Engineer: The target is an NlpC/P60 domain-containing protein from Haematobacter: MSAWWADYIGVEYGEEPGKFTCWSLVRQVYADQLGIDLPVYGEIEASDLLRVARAMDAGQASDGWIEVMEPREYDVILMRAPRGNGRVVHVGVVAGGGCLHVEQSTATCLVPLQHFSVAGRIKGFRRKSDEQTGNG

The starting design is an 80-residue minibinder: MKLKEFAEKLMEAKDKEELRKVVKESGYDLTDKDIKKLYYIFPPMLKKEYREEGKKDKKKYKEIKKQYVEMLEEYLKKVA

Folding the sequences together gives this model.
């Protein structure tokens, strides 16, 4: 497997050009690697993550998102707040068998899925339909 | 030095100084940008907690370490 994720590592958190929020990182990966333009679900990441989670849950079959139990490359990782009531408040993408993500306190990093910093926060995985990827 | 051996030595580095020393001694010519990215593949703020968790569950620590070595080796194939 190629290290397609390597160029994302170290990109700072931010909304300005050249930086990523957690969802905009996912959008960039899908555009770059899969040729898919994922929708923008809002302007402020914290409030928009609730909308992203709701859109994925409500539109699983109709928007081409399916819930999967075993992660594969490019799957979206839905994560909850450590203190939250099960709500999705963060997202990442499966890369190299791990979680590629960025949070306000760090730059874009890759962490194994079993690592305690993400493992207890993972709520689930979502996969985009192969028909919509088109690239195979 | 083989890329797998290099990746394994990088996993033993405890901070940025040790990381740079391992890279220097490896014989590979990585840029400062590439060295900085190694840090984010295994960020130091998580490294201390990871080692403490490993004391509680050695099997899980070994499995996570193996995954990190594989991630580092794949990165090194691209940049080294």
């Amino acid at each position: 497997m190629s290290a397609w994720w390597a160029d994302y590592i170290g990109v700072e958190y931010g909304e300005e050009p050249g930086k990523f929020t957690c969802w905009s990182l996912v959008r960039q990966v899908y555009a770059d690697q899969l040729g898919i333009d994922l929708p923008v679900y809002g302007e402020i990441e914290a409030s928009d993550l609730l909308r992203v989670a709701r859109a994925m849950d409500a539109g699983q079959a109709s928007d081409g998102w399916i819930e999967v139990m075993e992660p594969r490359e490019y799957d979206v990782i839905l994560m909850r707040a450590p203190r939250g009531n099960g709500r999705v408040v963060h997202v990442g993408v499966v890369a190299g068998g791990g979680c590629l993500h960025v949070e306000q306190s760090t730059a874009t990093c890759l962490v194994p899925l079993q690592h305690f910093s993400v493992a207890g926060r993972i709520k689930g995985f979502r996969r985009k339909s192969d028909e919509q990827t088109g690239n195979g | 030095m083989k890329l797998k051996e290099f990746a394994e030595k990088l996993m033993e580095a405890k901070d940025k100084e040790e990381l740079r020393k391992v890279v220097k001694e490896s014989g590979y010519d990585l840029t400062d940008k590439d060295i900085k990215k190694l840090y984010y593949i295994f960020p130091p703020m998580l490294k201390k907690e990871y080692r403490e968790e490993g004391k509680k569950d050695k099997k899980k620590y070994k499995e996570i370490k193996k995954q990190y070595v594989e991630m580092l080796e794949e990165y090194l194939k691209k940049v080294a």

Where do they meet?

Analyst: All structures and effects on binding here are computed, not measured. Binder helix 3 sets K37, Y40 and I41 against the target stretch from W5 to G10, with Y40 also reaching target A107. Helix 4 meets target F116. Helix 5 runs along target L110, P112, Q114 and H115, and ends near target A3, W5 and A6.

Engineer: What does K37->M do?

Analyst: It is predicted to weaken binding greatly, so the start remains the incumbent. Methionine still rests on target I9, but cannot supply lysine's salt bridge to target D7 or its hydrogen bond to the target A6 backbone. That polar tip probably matters.

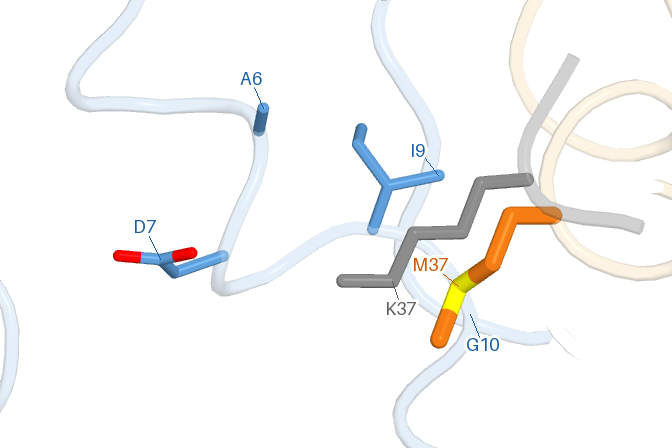
K37->M near target A6, D7 and I9, with the old side chain gray, the new one orange and target residues blue. Throughout, dashed lines are the polar contacts of just the one model drawn; only those that persist from model to model count as bonds in the text.

Engineer: And I41->K+E53->K?

Analyst: The modelled interface deteriorates sharply. Binder position 41 keeps target I9 but loses W5, while position 53 stays on target F116. Binder Y40 also leaves target G10 and A107. A charge in a hydrophobic spot may unsettle helix 3, though neither edit is isolated.

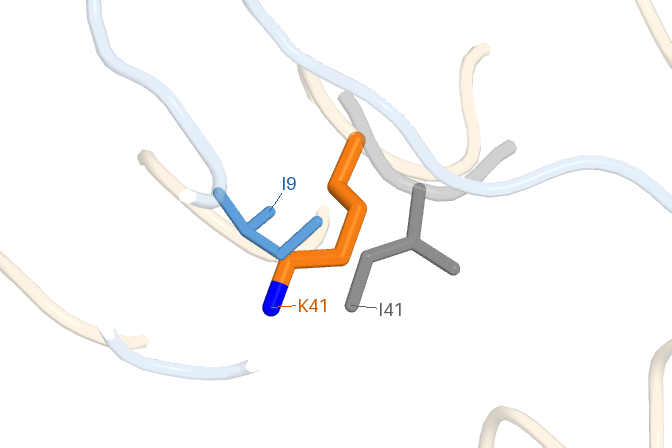
I41->K beside target I9, with the old binder laid onto the new pose.

Engineer: What about G54->F+M71->F?

Analyst: The modelled interface improves, and this becomes the incumbent. Glycine had no lasting contact, whereas binder F54 meets target F116. Binder F71 keeps methionine's contacts with target L110 and P112 and adds V111. Both rings plausibly cover more nonpolar surface, but the credit cannot be divided.

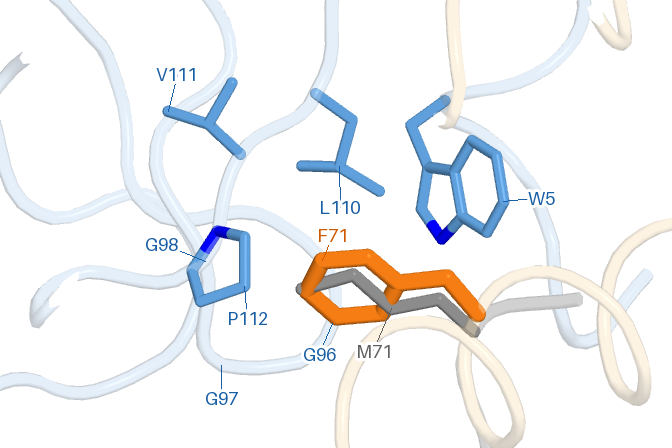
M71->F among target W5, L110, V111 and P112.

Engineer: How does F71->M+K78->E fare?

Analyst: It is expected to be a much weaker binder. Methionine gives up target V111, and binder position 78 keeps target A3 but loses A6. Removing the ring may cost packing, and glutamate may be unwelcome near the target's acidic D7.

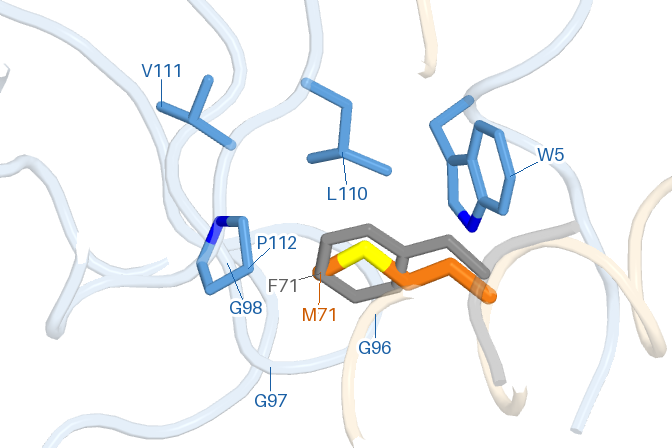
F71->M facing target L110, V111 and P112.

Engineer: And Y40->Q+E53->Y?

Analyst: This pair is predicted to weaken binding substantially. Binder Y40 lies across target I9, G10, A107 and C109, which glutamine only grazes, suggesting that this patch suits a broad ring. Binder position 53 still meets target F116, but binder F54 and K60 no longer do, so the new tyrosine may be competing with them.

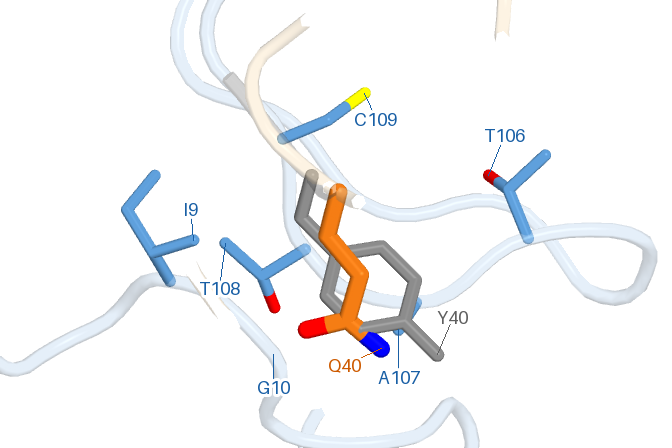
Y40->Q near target I9, G10, A107 and C109.

Engineer: What comes of E63->W+I64->F?

Analyst: Predicted binding is about the same, so the incumbent stays. Tryptophan lies against target P112 and Q114, where glutamate only skimmed Q114. Phenylalanine adds target P112 to isoleucine's Q114 and H115. Meanwhile binder Y68 leaves target H115, and binder Q67 loses its hydrogen bond to target G97. The added bulk may simply trade contacts.

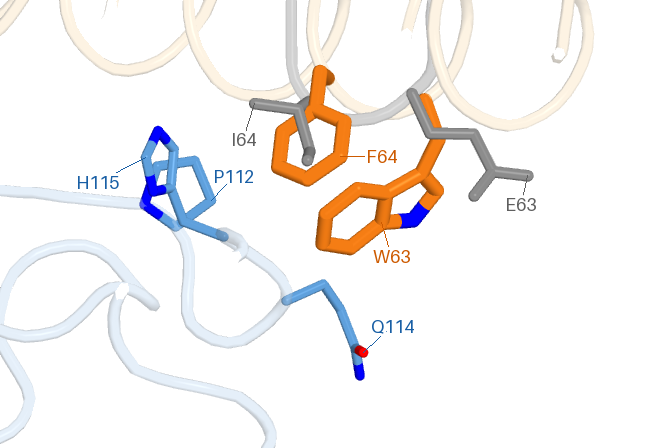
E63->W+I64->F beside target P112, Q114 and H115.

Engineer: What about Q67->A?

Analyst: The modelled interface holds level, and the edit is not kept. Alanine still touches target P112 but cannot hydrogen-bond to the target G97 backbone. That bond looks dispensable, although a new one from binder K78 to the target A3 backbone may compensate.

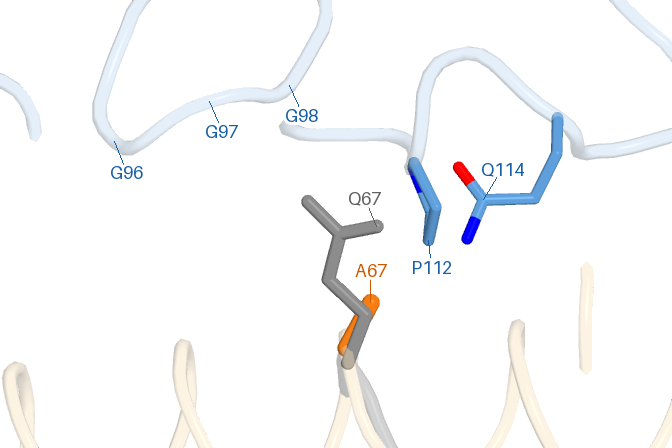
Q67->A near target G97 and P112.

Engineer: And K37->F+Y40->I?

Analyst: A far weaker binder is expected. Binder F37 touches target I9 and G10 but lacks lysine's bond to the target A6 backbone, and binder I40 holds none of tyrosine's patch. Binder I41 and Y75 both leave target W5. Hydrophobicity alone apparently cannot replace the original shapes and hydrogen bonding.

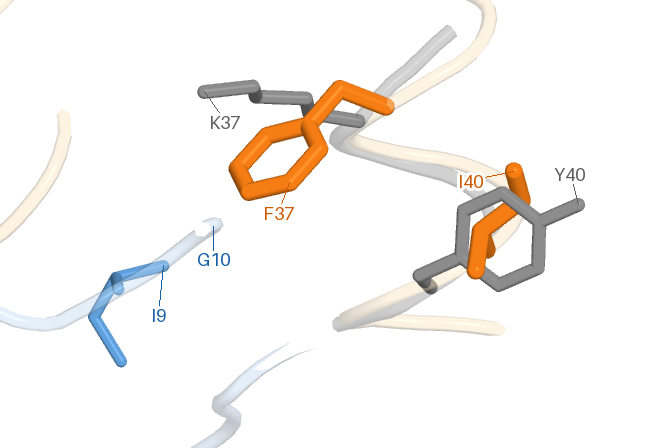
K37->F+Y40->I by target I9 and G10, with the old binder laid onto the new pose.

Engineer: What happens with P44->L+Y75->E?

Analyst: The modelled interface deteriorates severely. No reliable pose emerges, so the new contacts are unknown. In the incumbent, binder P44 brushes target H115 and binder Y75 covers target W5 and A6. Leucine might crowd the interface, or glutamate might suit that nonpolar surface poorly.

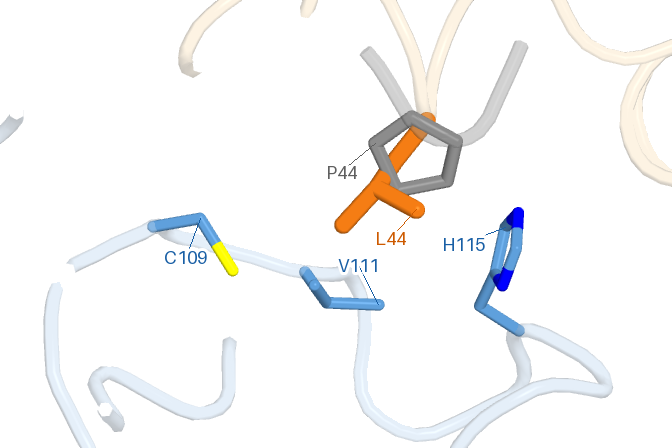
P44->L with target C109, V111 and H115.

Engineer: How about K37->R+F71->L?

Analyst: It is predicted to weaken binding. Arginine trades the bond to the target A6 backbone for one to I9, and forms a salt bridge with target D7. Leucine keeps target L110 and gains G96, but loses V111 and P112. Since arginine remains well engaged, the missing ring is the likelier cause, though that is an inference.

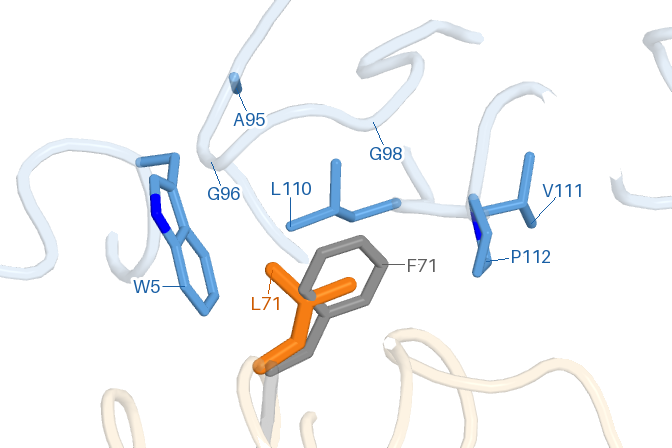
F71->L among target G96, L110, V111 and P112.

Engineer: And Q67->F+E74->V?

Analyst: This design is expected to be a much weaker binder. Phenylalanine loses the bond to target G97 and lies on target P112 and Q114. Valine settles against target A3 and W5, which glutamate hardly reached. However, binder K37, Y40 and I41 each lose a contact, so new packing on helix 5 may come at helix 3's expense.

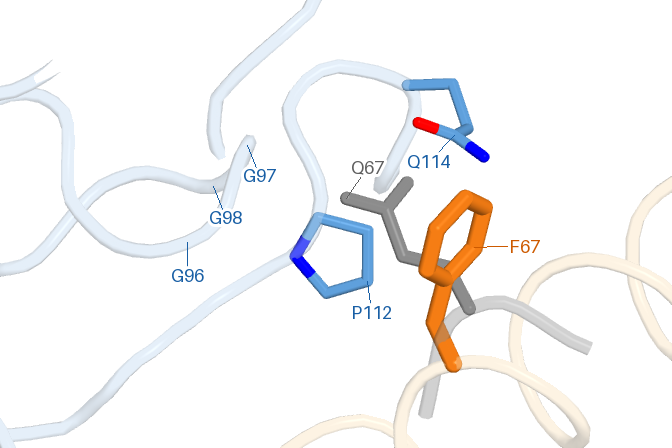
Q67->F near target G97, P112 and Q114.

Engineer: What does D34->Q do?

Analyst: Predicted binding is essentially unchanged, and the incumbent stands. Neither side chain at this helix 3 position makes a persistent target contact, which fits its charge mattering little.

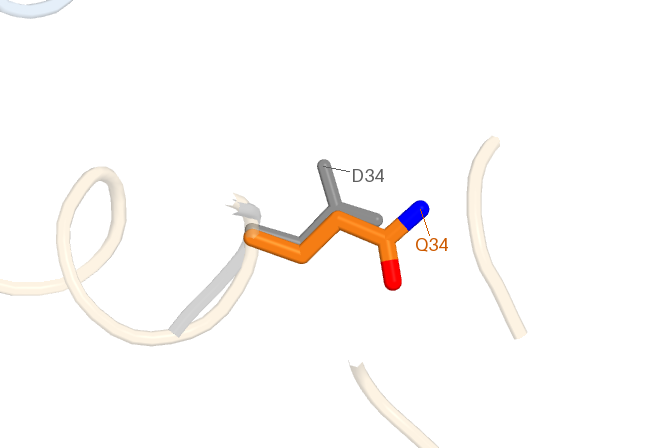
D34->Q, with no target residue close enough to draw.

Engineer: And P43->S?

Analyst: It is predicted to strengthen binding and joins the incumbent. Neither proline nor serine holds the target directly. However, the backbone of binder P44 now hydrogen-bonds to target H115, binder F54 reaches that histidine as binder Y68 leaves it, and binder K37 bonds to the target I9 backbone. Replacing one of two consecutive prolines may let helix 3 settle more comfortably.

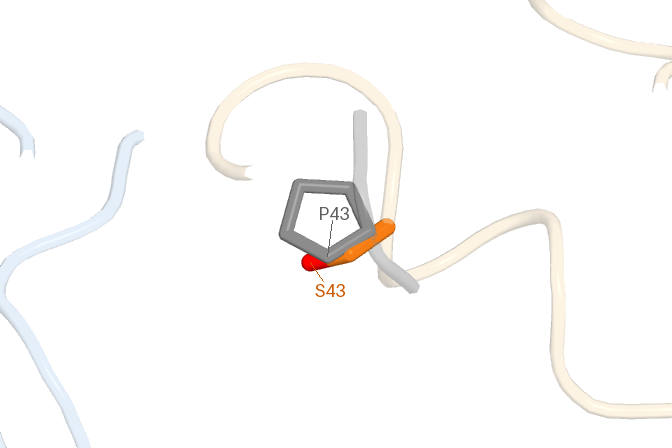
P43->S, with no target residue within drawing range.

Engineer: What about P44->A+Y61->R?

Analyst: The modelled interface is about as good as before, so neither edit is carried forward. Like proline, alanine sits on target V111 and H115 and bonds to H115 through its backbone. Binder position 61 has no lasting target contact with either side chain.

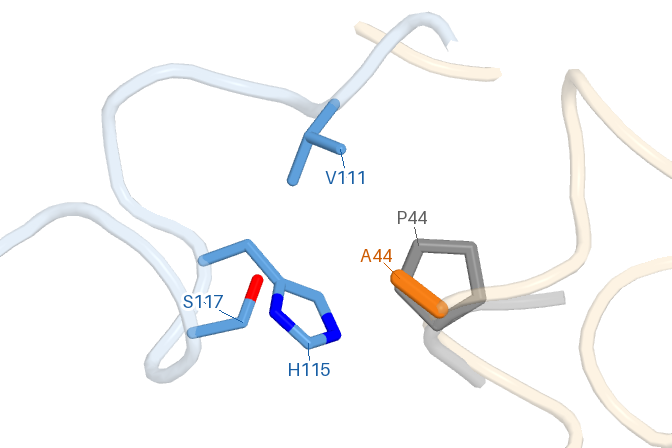
P44->A beside target V111, H115 and S117.

Engineer: And P44->A alone?

Analyst: That is expected to be a weaker binder. Here alanine only brushes target H115 and S117, losing the backbone bond and target V111. Binder K37 also loses its bond to target I9. Since alanine keeps its contacts alongside Y61->R, it seems able to fit, but perhaps less dependably than proline.

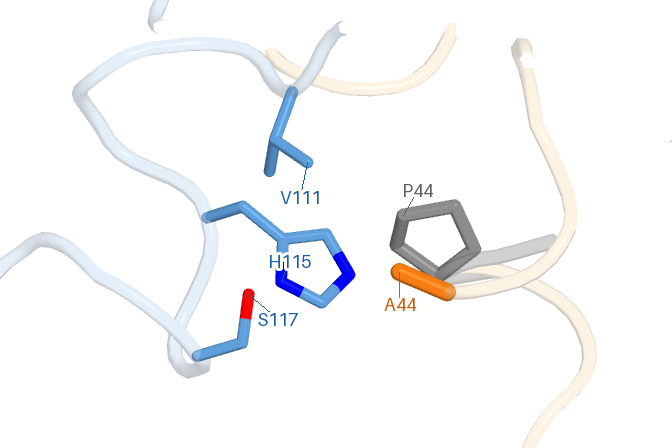
P44->A near target V111, H115 and S117.

Engineer: How does V79->I fare?

Analyst: The modelled interface deteriorates. Neither residue, at the end of helix 5, engages the target steadily, yet binder P44 loses its bond to target H115 and binder F71 leaves target G98. The local contacts do not explain why.

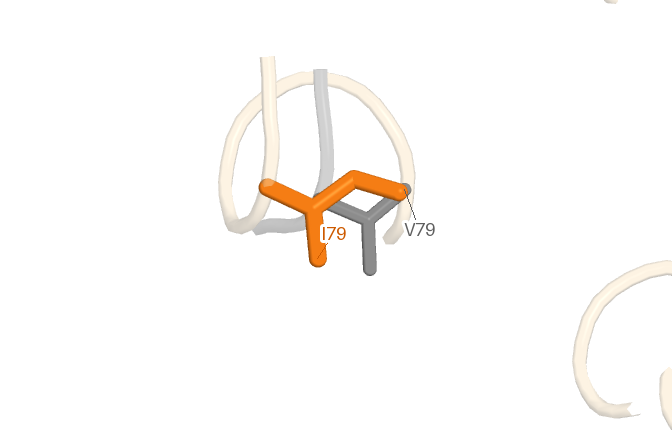
V79->I, with no target residue near enough to show.

Engineer: What about K4->E+P44->A?

Analyst: This is expected to be a stronger binder and becomes the incumbent. Alanine retains proline's contacts with target V111 and H115, including the backbone bond, while binder Y75 leaves target W5. The comparison with P44->A alone points to K4->E as the helpful edit in this setting. But that helix 1 position makes no stable target contact before or after, so the contacts leave the gain unexplained.

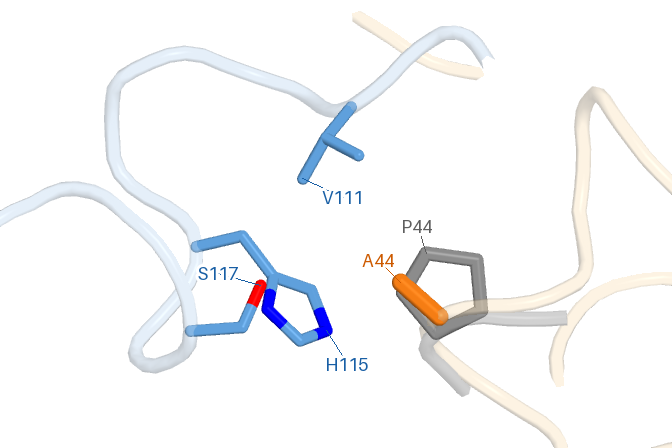
P44->A facing target V111, H115 and S117.

Engineer: And M45->L+F71->I?

Analyst: The pair is predicted to weaken binding greatly. Leucine rests on target H115, which methionine only grazed, but binder A44 loses its bond to that histidine and binder F54 leaves it. Isoleucine keeps target W5, L110 and P112 while losing G98 and V111. Either disturbance around target H115 or the missing ring could be responsible.

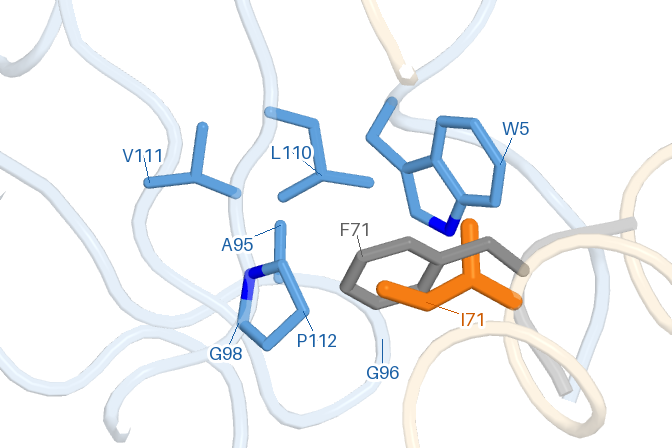
F71->I among target W5, G98, L110, V111 and P112.

Engineer: Which design comes out best overall?

Analyst: The one carrying K4->E+P43->S+P44->A+G54->F+M71->F: MKLEEFAEKLMEAKDKEELRKVVKESGYDLTDKDIKKLYYIFSAMLKKEYREEFKKDKKKYKEIKKQYVEFLEEYLKKVA

Its interface is confidently modelled, and it is expected to be a far stronger binder than the start.

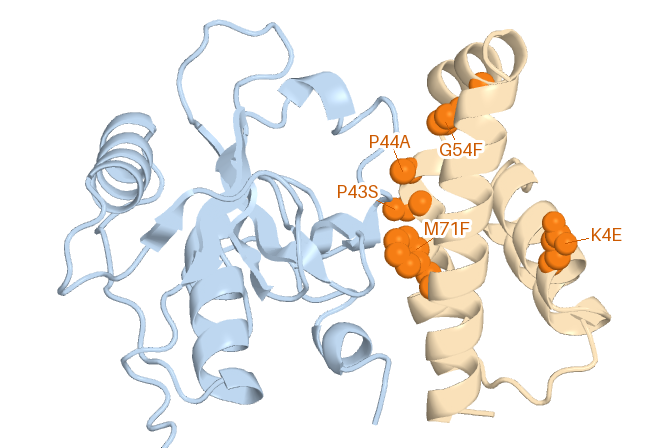
The final complex, with the target pale blue, the binder pale orange and side chains that differ from the start as orange spheres.

Engineer: So what does this target want from a binder?

Analyst: The predictions favor aromatic rings on separate patches: binder Y40 on target I9, G10 and A107, binder F54 on target H115 and F116, and binder F71 among target W5, G98 and L110 through P112. Every design replacing Y40 or F71 does worse, though always with another edit present.

On binder helix 3, they favor lysine at 37 to donate hydrogen bonds to the target backbone, a hydrophobic residue at 41, and serine over proline at 43. Position 44 suits a small residue whose backbone can reach target H115, with alanine coming out ahead only alongside K4->E.

They disfavor a nonpolar side chain at binder position 37, and designs that put charge at 41 or 75 or reverse it at 78, although those charge edits all come in pairs. Extra bulk at binder positions 63, 64 and 67 brings no predicted gain in the pairs tried. New packing seems to pay only when helix 3 stays seated against the target.